Designing a nanobody against the nucleoside triphosphatase YtkD

Our target is the nucleoside triphosphatase YtkD from Mammaliicoccus: MRYKDPYGLNVDLEYKERDDVQKAKHVLGIPIYKENYVLTHHKIRGIEFPGGKVEYNETNKEAIERELYEETGAIAKEITFIASYIVHDEIPFDKDVYFIEIDSIEEKDEYYETYGPIIVKNIDDVMEQKKSFLLKDKAILKCVERVNKLGFLK

Our starting nanobody, numbered sequentially along its chain, is: QVQLQESGGGSVQAGGSLKLSCAASGRTSRIALTGWFRQAPGQDREFVATIDEGGGTNYADSVKGRFTISRDNAKNTGYLQMNSLKPEDTAVYYCAAAGPYSPDYGDDFAYWGQGTQVTVSS

In silico complex, binder last:
Amino acid sequence: MRYKDPYGLNVDLEYKERDDVQKAKHVLGIPIYKENYVLTHHKIRGIEFPGGKVEYNETNKEAIERELYEETGAIAKEITFIASYIVHDEIPFDKDVYFIEIDSIEEKDEYYETYGPIIVKNIDDVMEQKKSFLLKDKAILKCVERVNKLGFLK
Amino acid sequence: QVQLQESGGGSVQAGGSLKLSCAASGRTSRIALTGWFRQAPGQDREFVATIDEGGGTNYADSVKGRFTISRDNAKNTGYLQMNSLKPEDTAVYYCAAAGPYSPDYGDDFAYWGQGTQVTVSS
């Protein structure tokens, strides 16, 4: 799927099979706990899906598992690779996207860059003014559609 | 590629108001997020407020209800309206900007202004 983002940049979104190569420099999770989305409240950007950069000494699955815990306290039961996208900027930006089944959510003393987890039944339950621009991203919303079509919520 | 220039700082009595401006020039079409940070002497730089292109805003708890961030896209200028100022608001205020795909929005605002001093006296 190819489209232009709101900044005029070309975006290529590709749906992936679970065992496809995972080499993007950034990761994002779509976490589900008891049929609810688990979001995070980033102190600077607003309410969004958990994610971040892949660090030197970890796989992409390890990166999203770490970011999920840091930002929400959630512990993954299973992490499934579902999509990858690239933004063709001067330095290309890429992201691997995961469906995450949550086992449990720990209450932490500190979440650092976030205020911790936000649990919602529907993405539209988040007030528009509190949504991070990342939560409004077309590629990310298409990945939410893929999670629903794959029947992971059953 | 983006230059940011703050203005509007100064001295004011507690309870007073100031409006800061941040003029952007260069490749401004790539800015997804504009914000204000501040640093008091001997303190770490702290987040104050952000505004994205869709008009979504975020505020530090210490300024909610007193400060309002806004922007004028036609002028490529952001604003911070500061009301009900307190002595603890005394700091150098920095304008900052990030692209939509900057690696980390927290510590990785790519563009920074030089800062403008705000002093609030009792």

Every structure and every effect on binding here is a structure prediction model's guess, presumably reasonable, but never measured.

We begin with L33E+D52G+P103V+Y105F, and the modelled complex shows severely impaired binding. The original residues, spread over all three CDRs, only graze the target, with L33 near its I44 and R45, and D52 near its K131 and F133. The mutant cannot be placed reliably, and those faint contacts do not tell us why.

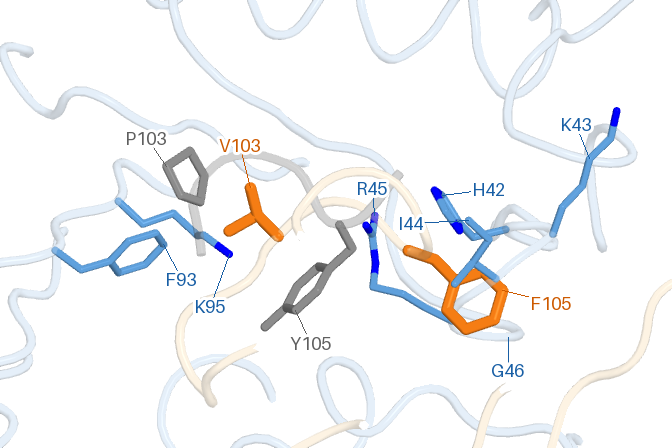
Y105F and P103V laid onto the earlier pose near target H42 to G46, F93 and K95, with old side chains gray, new ones orange and target residues blue. Each close-up shows one of several predicted models, with close polar atoms joined by dashes; the text goes by what most predictions agree on, which may be fewer bonds.

The Y59R+Y101Q+D104R+Y105A variant is predicted to lose affinity. In CDR3, Y101 hydrogen-bonds to target D5 and rests against target L9, V87 and F93. Glutamine retains the F93 contact and reaches D89, but gives up the rest. The new R104 forms salt bridges with target D5 and D137, yet the design still suffers, perhaps because nothing replaces an aromatic ring on that hydrophobic patch.

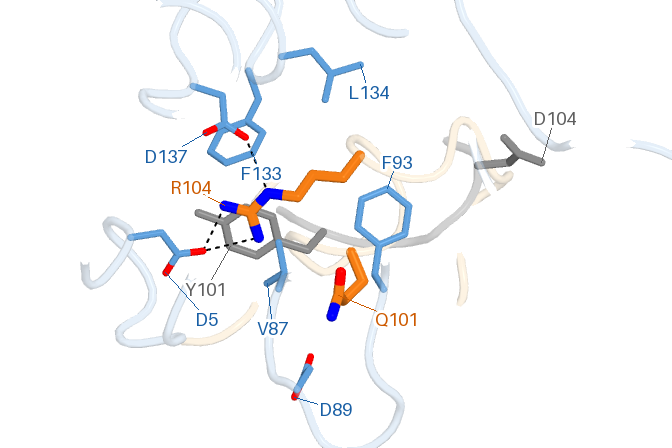
D104R and Y101Q, with the old binder laid onto the new pose, near target D5, V87, F93 and D137.

As a variant of the running best, still our starting sequence, A32I+E53Y+Y101E+Y105Q is a far weaker binder in the prediction. No dependable pose emerges. Glutamate at 101 would bring negative charge to the hydrophobic patch and to target D5, while isoleucine may crowd the spot where the binder's A32 meets target Y7 and F133.

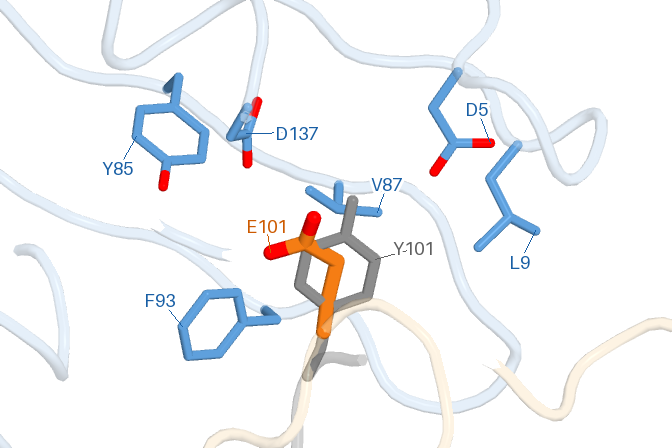
Y101E near target D5, L9, V87 and F93.

Following G56S+G106D, the complex shows improved predicted binding. In CDR2, glycine 56 merely brushes target Q129. Serine sits against that residue and hydrogen-bonds to the target backbone at E128, Q129 and K131. A small hydroxyl suits exposed backbone, and since position 106 in CDR3 makes no lasting contact either way, serine is the likelier contributor. We carry both substitutions forward.

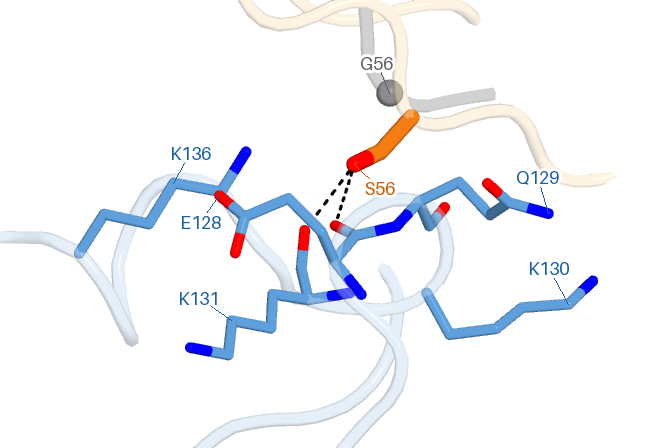
G56S beside target E128 to K131 and K136.

The T50D+P103D variant is expected to lose a great deal of affinity. T50 in CDR2 lies against target I44 and hydrogen-bonds to its backbone, while the backbone of P103 in CDR3 bonds to target R45. The mutant has no trustworthy pose. Burying a charge beside I44 could be costly, though this pair cannot separate the two effects.

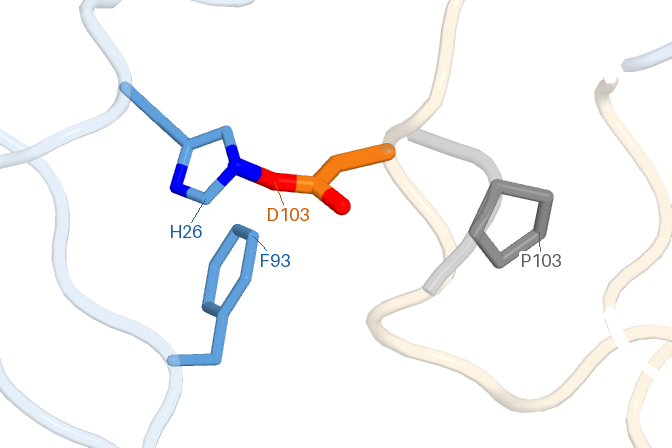
P103D near target H26 and F93.

R30K+S56D is predicted to be a much weaker binder than the running best. R30 in CDR1 forms a salt bridge with target D89 and leans on L9. Lysine keeps the charge but has less reach, and aspartate at 56 cannot donate hydrogen bonds to backbone carbonyls as serine can. Either might explain why the model finds no convincing arrangement.

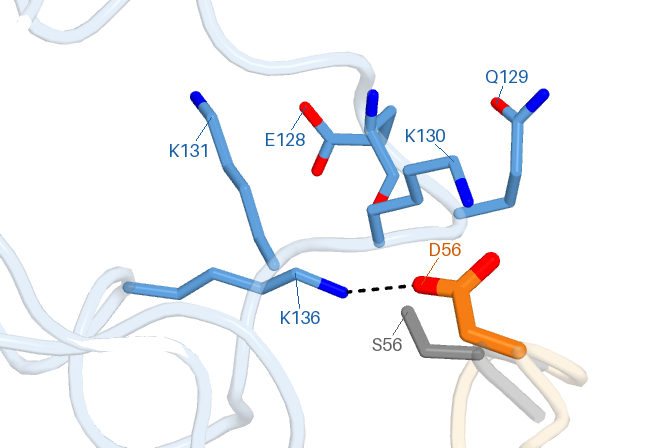
S56D beside target E128 to K131 and K136.

After I31L+S56I, modelled binding is badly impaired. Isoleucine 56 still touches target Q129, but the hydrogen bonds to the target backbone are gone. In CDR1, position 31 loses only a glancing contact with target Y7. The missing hydroxyl looks like the larger cost.

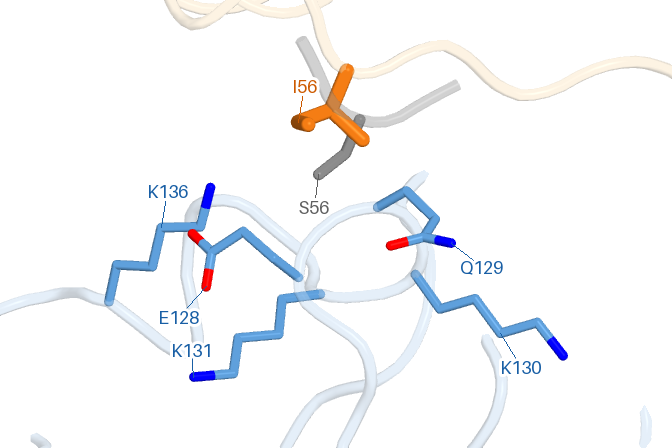
S56I beside target E128 to K131 and K136.

The Y105R+D107T variant is predicted to keep roughly the affinity of the running best. In CDR3, Y105 only skims target E113, whereas arginine forms salt bridges with target E67 and E70, and T107 gains a hydrogen bond to target R45. But the arginine also approaches target R66, and the binder's D106 comes near target E113. Those like charges may cancel the benefit, and we keep neither substitution.

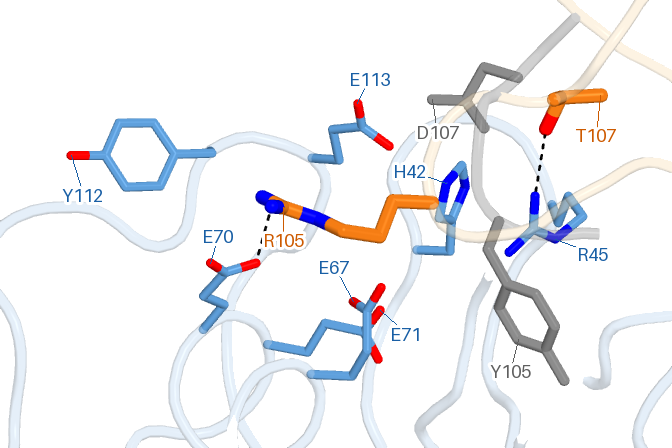
Y105R and D107T near target H42, R45, E67, E70 and E113.

Against the running best, A32M+E53M+S56T+N58Y is computed to be a far weaker binder. It has no reliable pose. In CDR2, E53 had hydrogen-bonded to target Y7, and N58 to the backbone of target I44; methionine cannot replace the first bond, and tyrosine may be too long for the second. Added bulk at 32 and 56 could also matter.

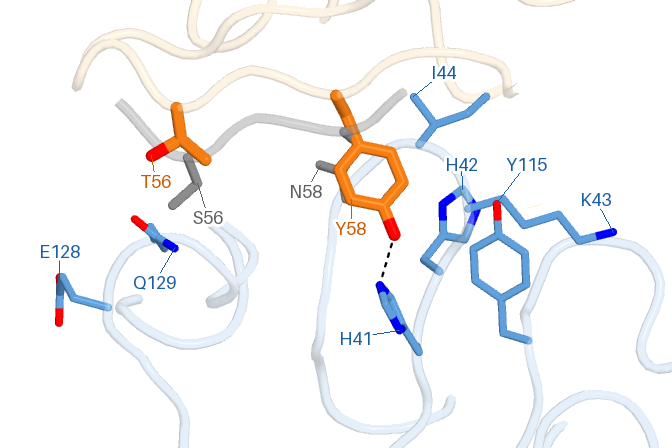
N58Y and S56T near target H41 to I44, Y115, E128 and Q129.

With S29N alone, the complex shows improved predicted binding. Serine and asparagine at this CDR1 position both make only faint contact with target Y7, so the local contacts do not explain the gain. Elsewhere, the binder's N58 picks up a hydrogen bond to the backbone of target G46, possibly through a small shift in pose. S29N joins the running best.

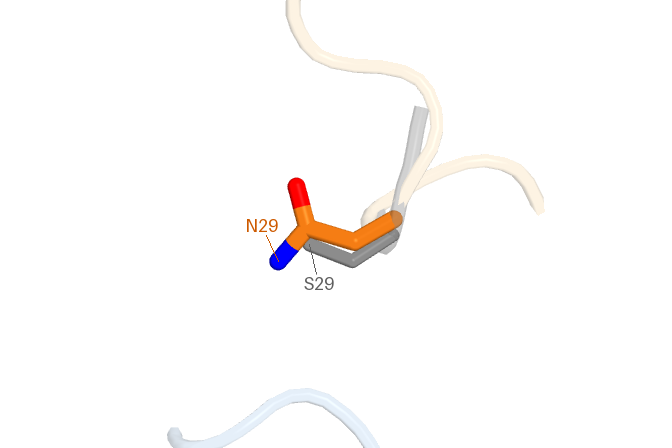
S29N, with no target residue close enough to be drawn.

The R30N+Y101W+P103M+D108Y variant is expected to lose affinity heavily, and cannot be placed with confidence. It removes the charges behind the salt bridges from R30 to target D89 and from D108, in CDR3, to target R45. It also takes away the tyrosine hydroxyl that bonds to target D5. Any of these losses could contribute.

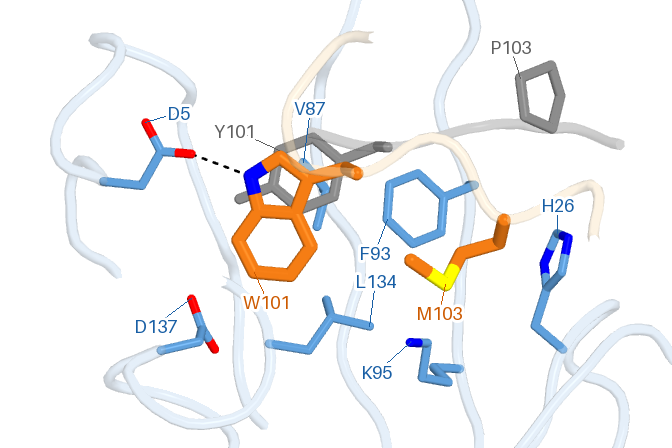
Y101W and P103M near target D5, H26, V87 and F93.

As a variant of the running best, D52L+Y105R is a much weaker binder by prediction, with no credible pose. By now the binder's D52 hydrogen-bonds to the backbone of target F133, which a leucine side chain cannot do. Y105R was tolerated earlier, so suspicion falls on D52L. Still, Y105 now contacts target H26, G52 and K95, so replacing it may cost more than before.

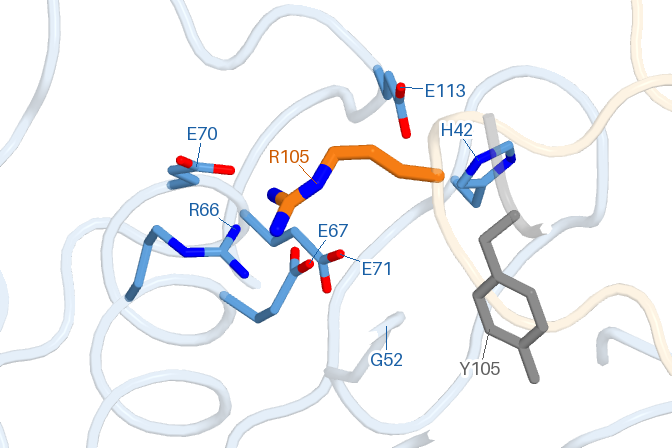
Y105R laid onto the earlier pose, near target H42, R66, E67 and E70.

Following I31F+D108N, predicted binding is sharply impaired. At 108, the salt bridge with target R45 becomes a neutral hydrogen bond. Phenylalanine 31 finds no stable contact, and its neighbours are disturbed: R30 loses target L9 and its bond to the Y7 backbone, and A32 loses Y7. Both the missing charge and a shifted CDR1 are plausible causes.

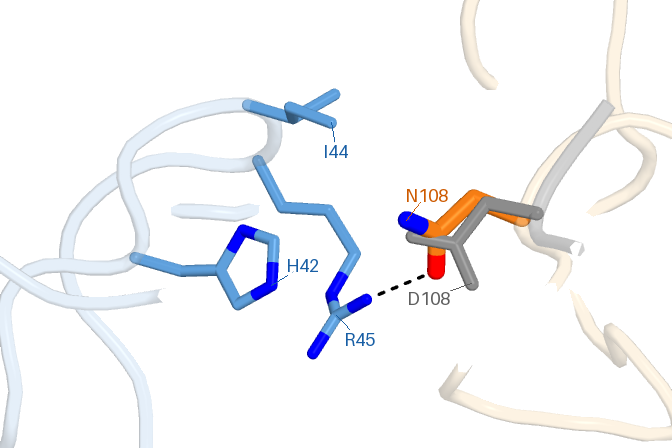
D108N near target H42, I44 and R45.

The E53N+A98M+P103D+Y105K variant is predicted to gain affinity. In CDR3, M98 reaches target F133, which alanine did not, and a flexible hydrophobic chain suits that ring. D103 hydrogen-bonds to target H26 and lies against target K53, while K105 trades the tyrosine's contacts for a salt bridge with target E67. The binder's L33 also settles against F133, and its D52 pairs with target K136. These gains seem to outweigh the hydrogen bonds to target Y7 lost at 53 and 30.

We carry all four substitutions forward without crediting any one. Notice that P103D also appeared in an unfavourable pair, which now points toward its partner there, T50D, although the background has changed.

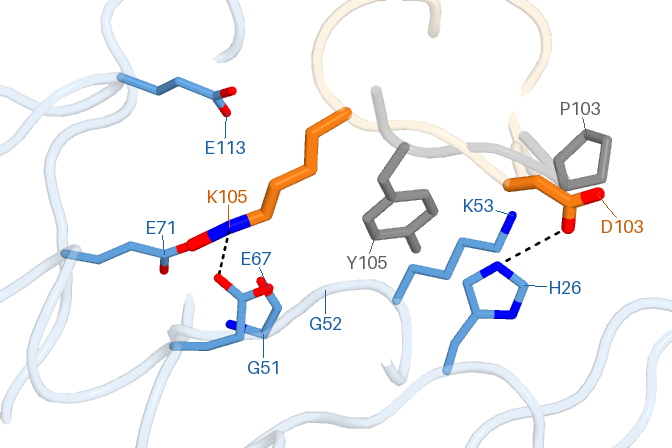
Y105K and P103D near target H26, K53, E67 and E71.

Compared with this running best, L33Y+P100D+S102L+D106Y is modelled as a far weaker binder. L33 fits against target R45 and F133, P100 against target Y7, and the backbone of S102 bonds to target H26. No secure pose remains. Tyrosine may overfill the space at 33, and aspartate at 100 replaces a rigid, nonpolar ring with a charge.

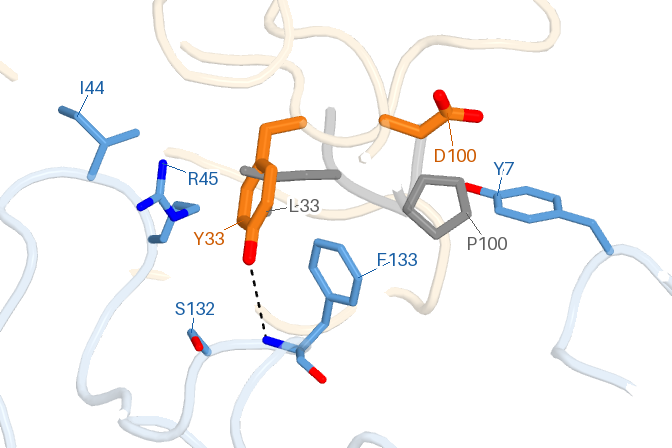
L33Y and P100D near target Y7, I44, R45 and F133.

Following N58D+G99S, the complex shows greatly impaired binding in the model. N58 hydrogen-bonds to the target backbone at I44 and R45, whereas aspartate only grazes K43. The binder's T50 and T57 lose their bonds to the target backbone too, while position 99 stays in faint contact with target F133. Aspartate has nearly the shape of asparagine but lacks its hydrogen-bond donor, which probably matters here.

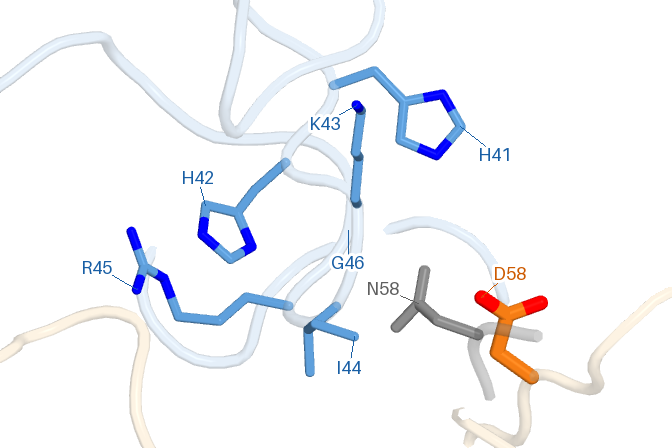
N58D beside target H41 to G46.

The Y101W variant is predicted to lose affinity. Tryptophan keeps target V87 and F93 and adds Y85, but loses L9 and the hydrogen bond to D5. Because this substitution stands alone, we can pin the loss on it. The site seems to prefer tyrosine's particular combination of ring size and hydroxyl.

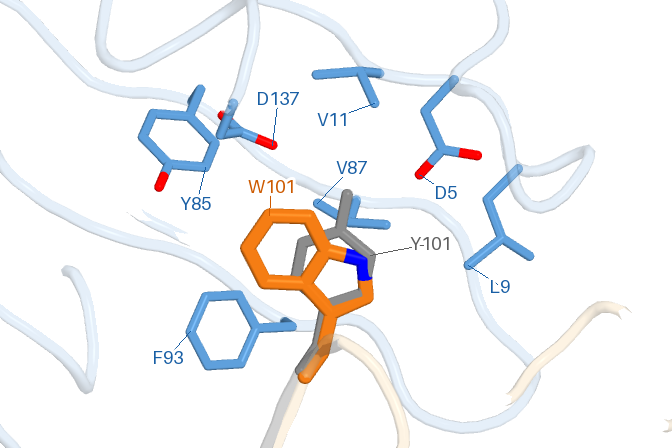
Y101W near target D5, L9, Y85, V87 and F93.

R27Q+R30L+P100G+S102R is computed to bind far more weakly than the running best. Leucine 30 retains target L9 but cannot form the salt bridge with D89. Glycine 100 loses proline's close fit against target Y7, and residue 102 no longer bonds to target H26. The binder's Y101 swings from target D5 to D89, suggesting that CDR3 has slipped out of position.

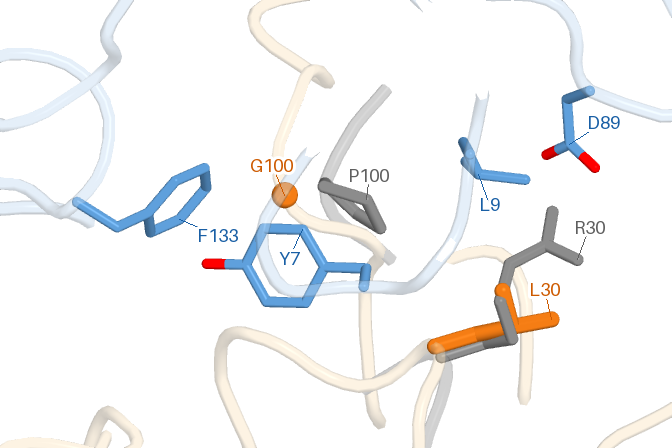
R30L and P100G near target Y7, L9, D89 and F133.

Our best design overall therefore carries S29N+E53N+G56S+A98M+P103D+Y105K+G106D. It has a confidently modelled interface and is predicted to bind far better than the start.

Its sequence is: QVQLQESGGGSVQAGGSLKLSCAASGRTNRIALTGWFRQAPGQDREFVATIDNGGSTNYADSVKGRFTISRDNAKNTGYLQMNSLKPEDTAVYYCAAMGPYSDDKDDDFAYWGQGTQVTVSS

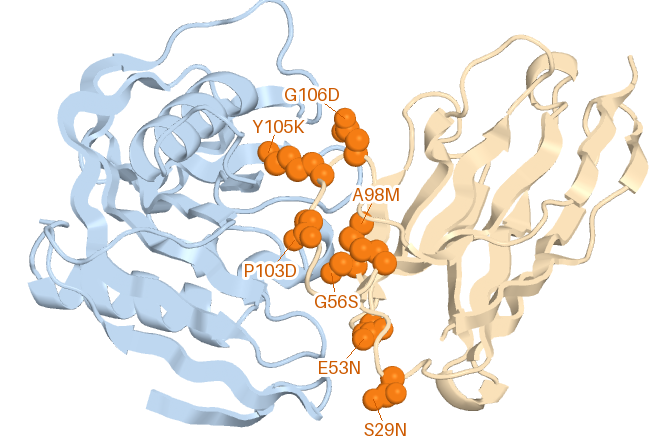
The whole final complex, with the target pale blue, the binder pale orange and side chains that differ from the start as orange spheres.

So what does this target want? The predictions favor tyrosine at binder position 101, covering target L9, V87 and F93 while bonding to D5. They favor nonpolar side chains around target Y7 and F133, supplied by A32, L33, M98 and P100, and around target I44, supplied by the framework's F37 and F47 and by F109. In CDR2, they favor small, neutral polar residues, T50, S56 and N58, bonding to the target backbone. Charges do best with a partner: binder R30 with target D89, D52 with K136, K105 with E67, and D103 beside H26 and K53.

The predictions disfavor replacing Y101, even with another aromatic, and putting aspartate at 50, 56 or 58. They also argue against giving up R30, D52, P100 or D108, or adding bulk at 31 to 33. Apart from Y101W, these warnings come from combined substitutions, so treat them as inferences to test one at a time.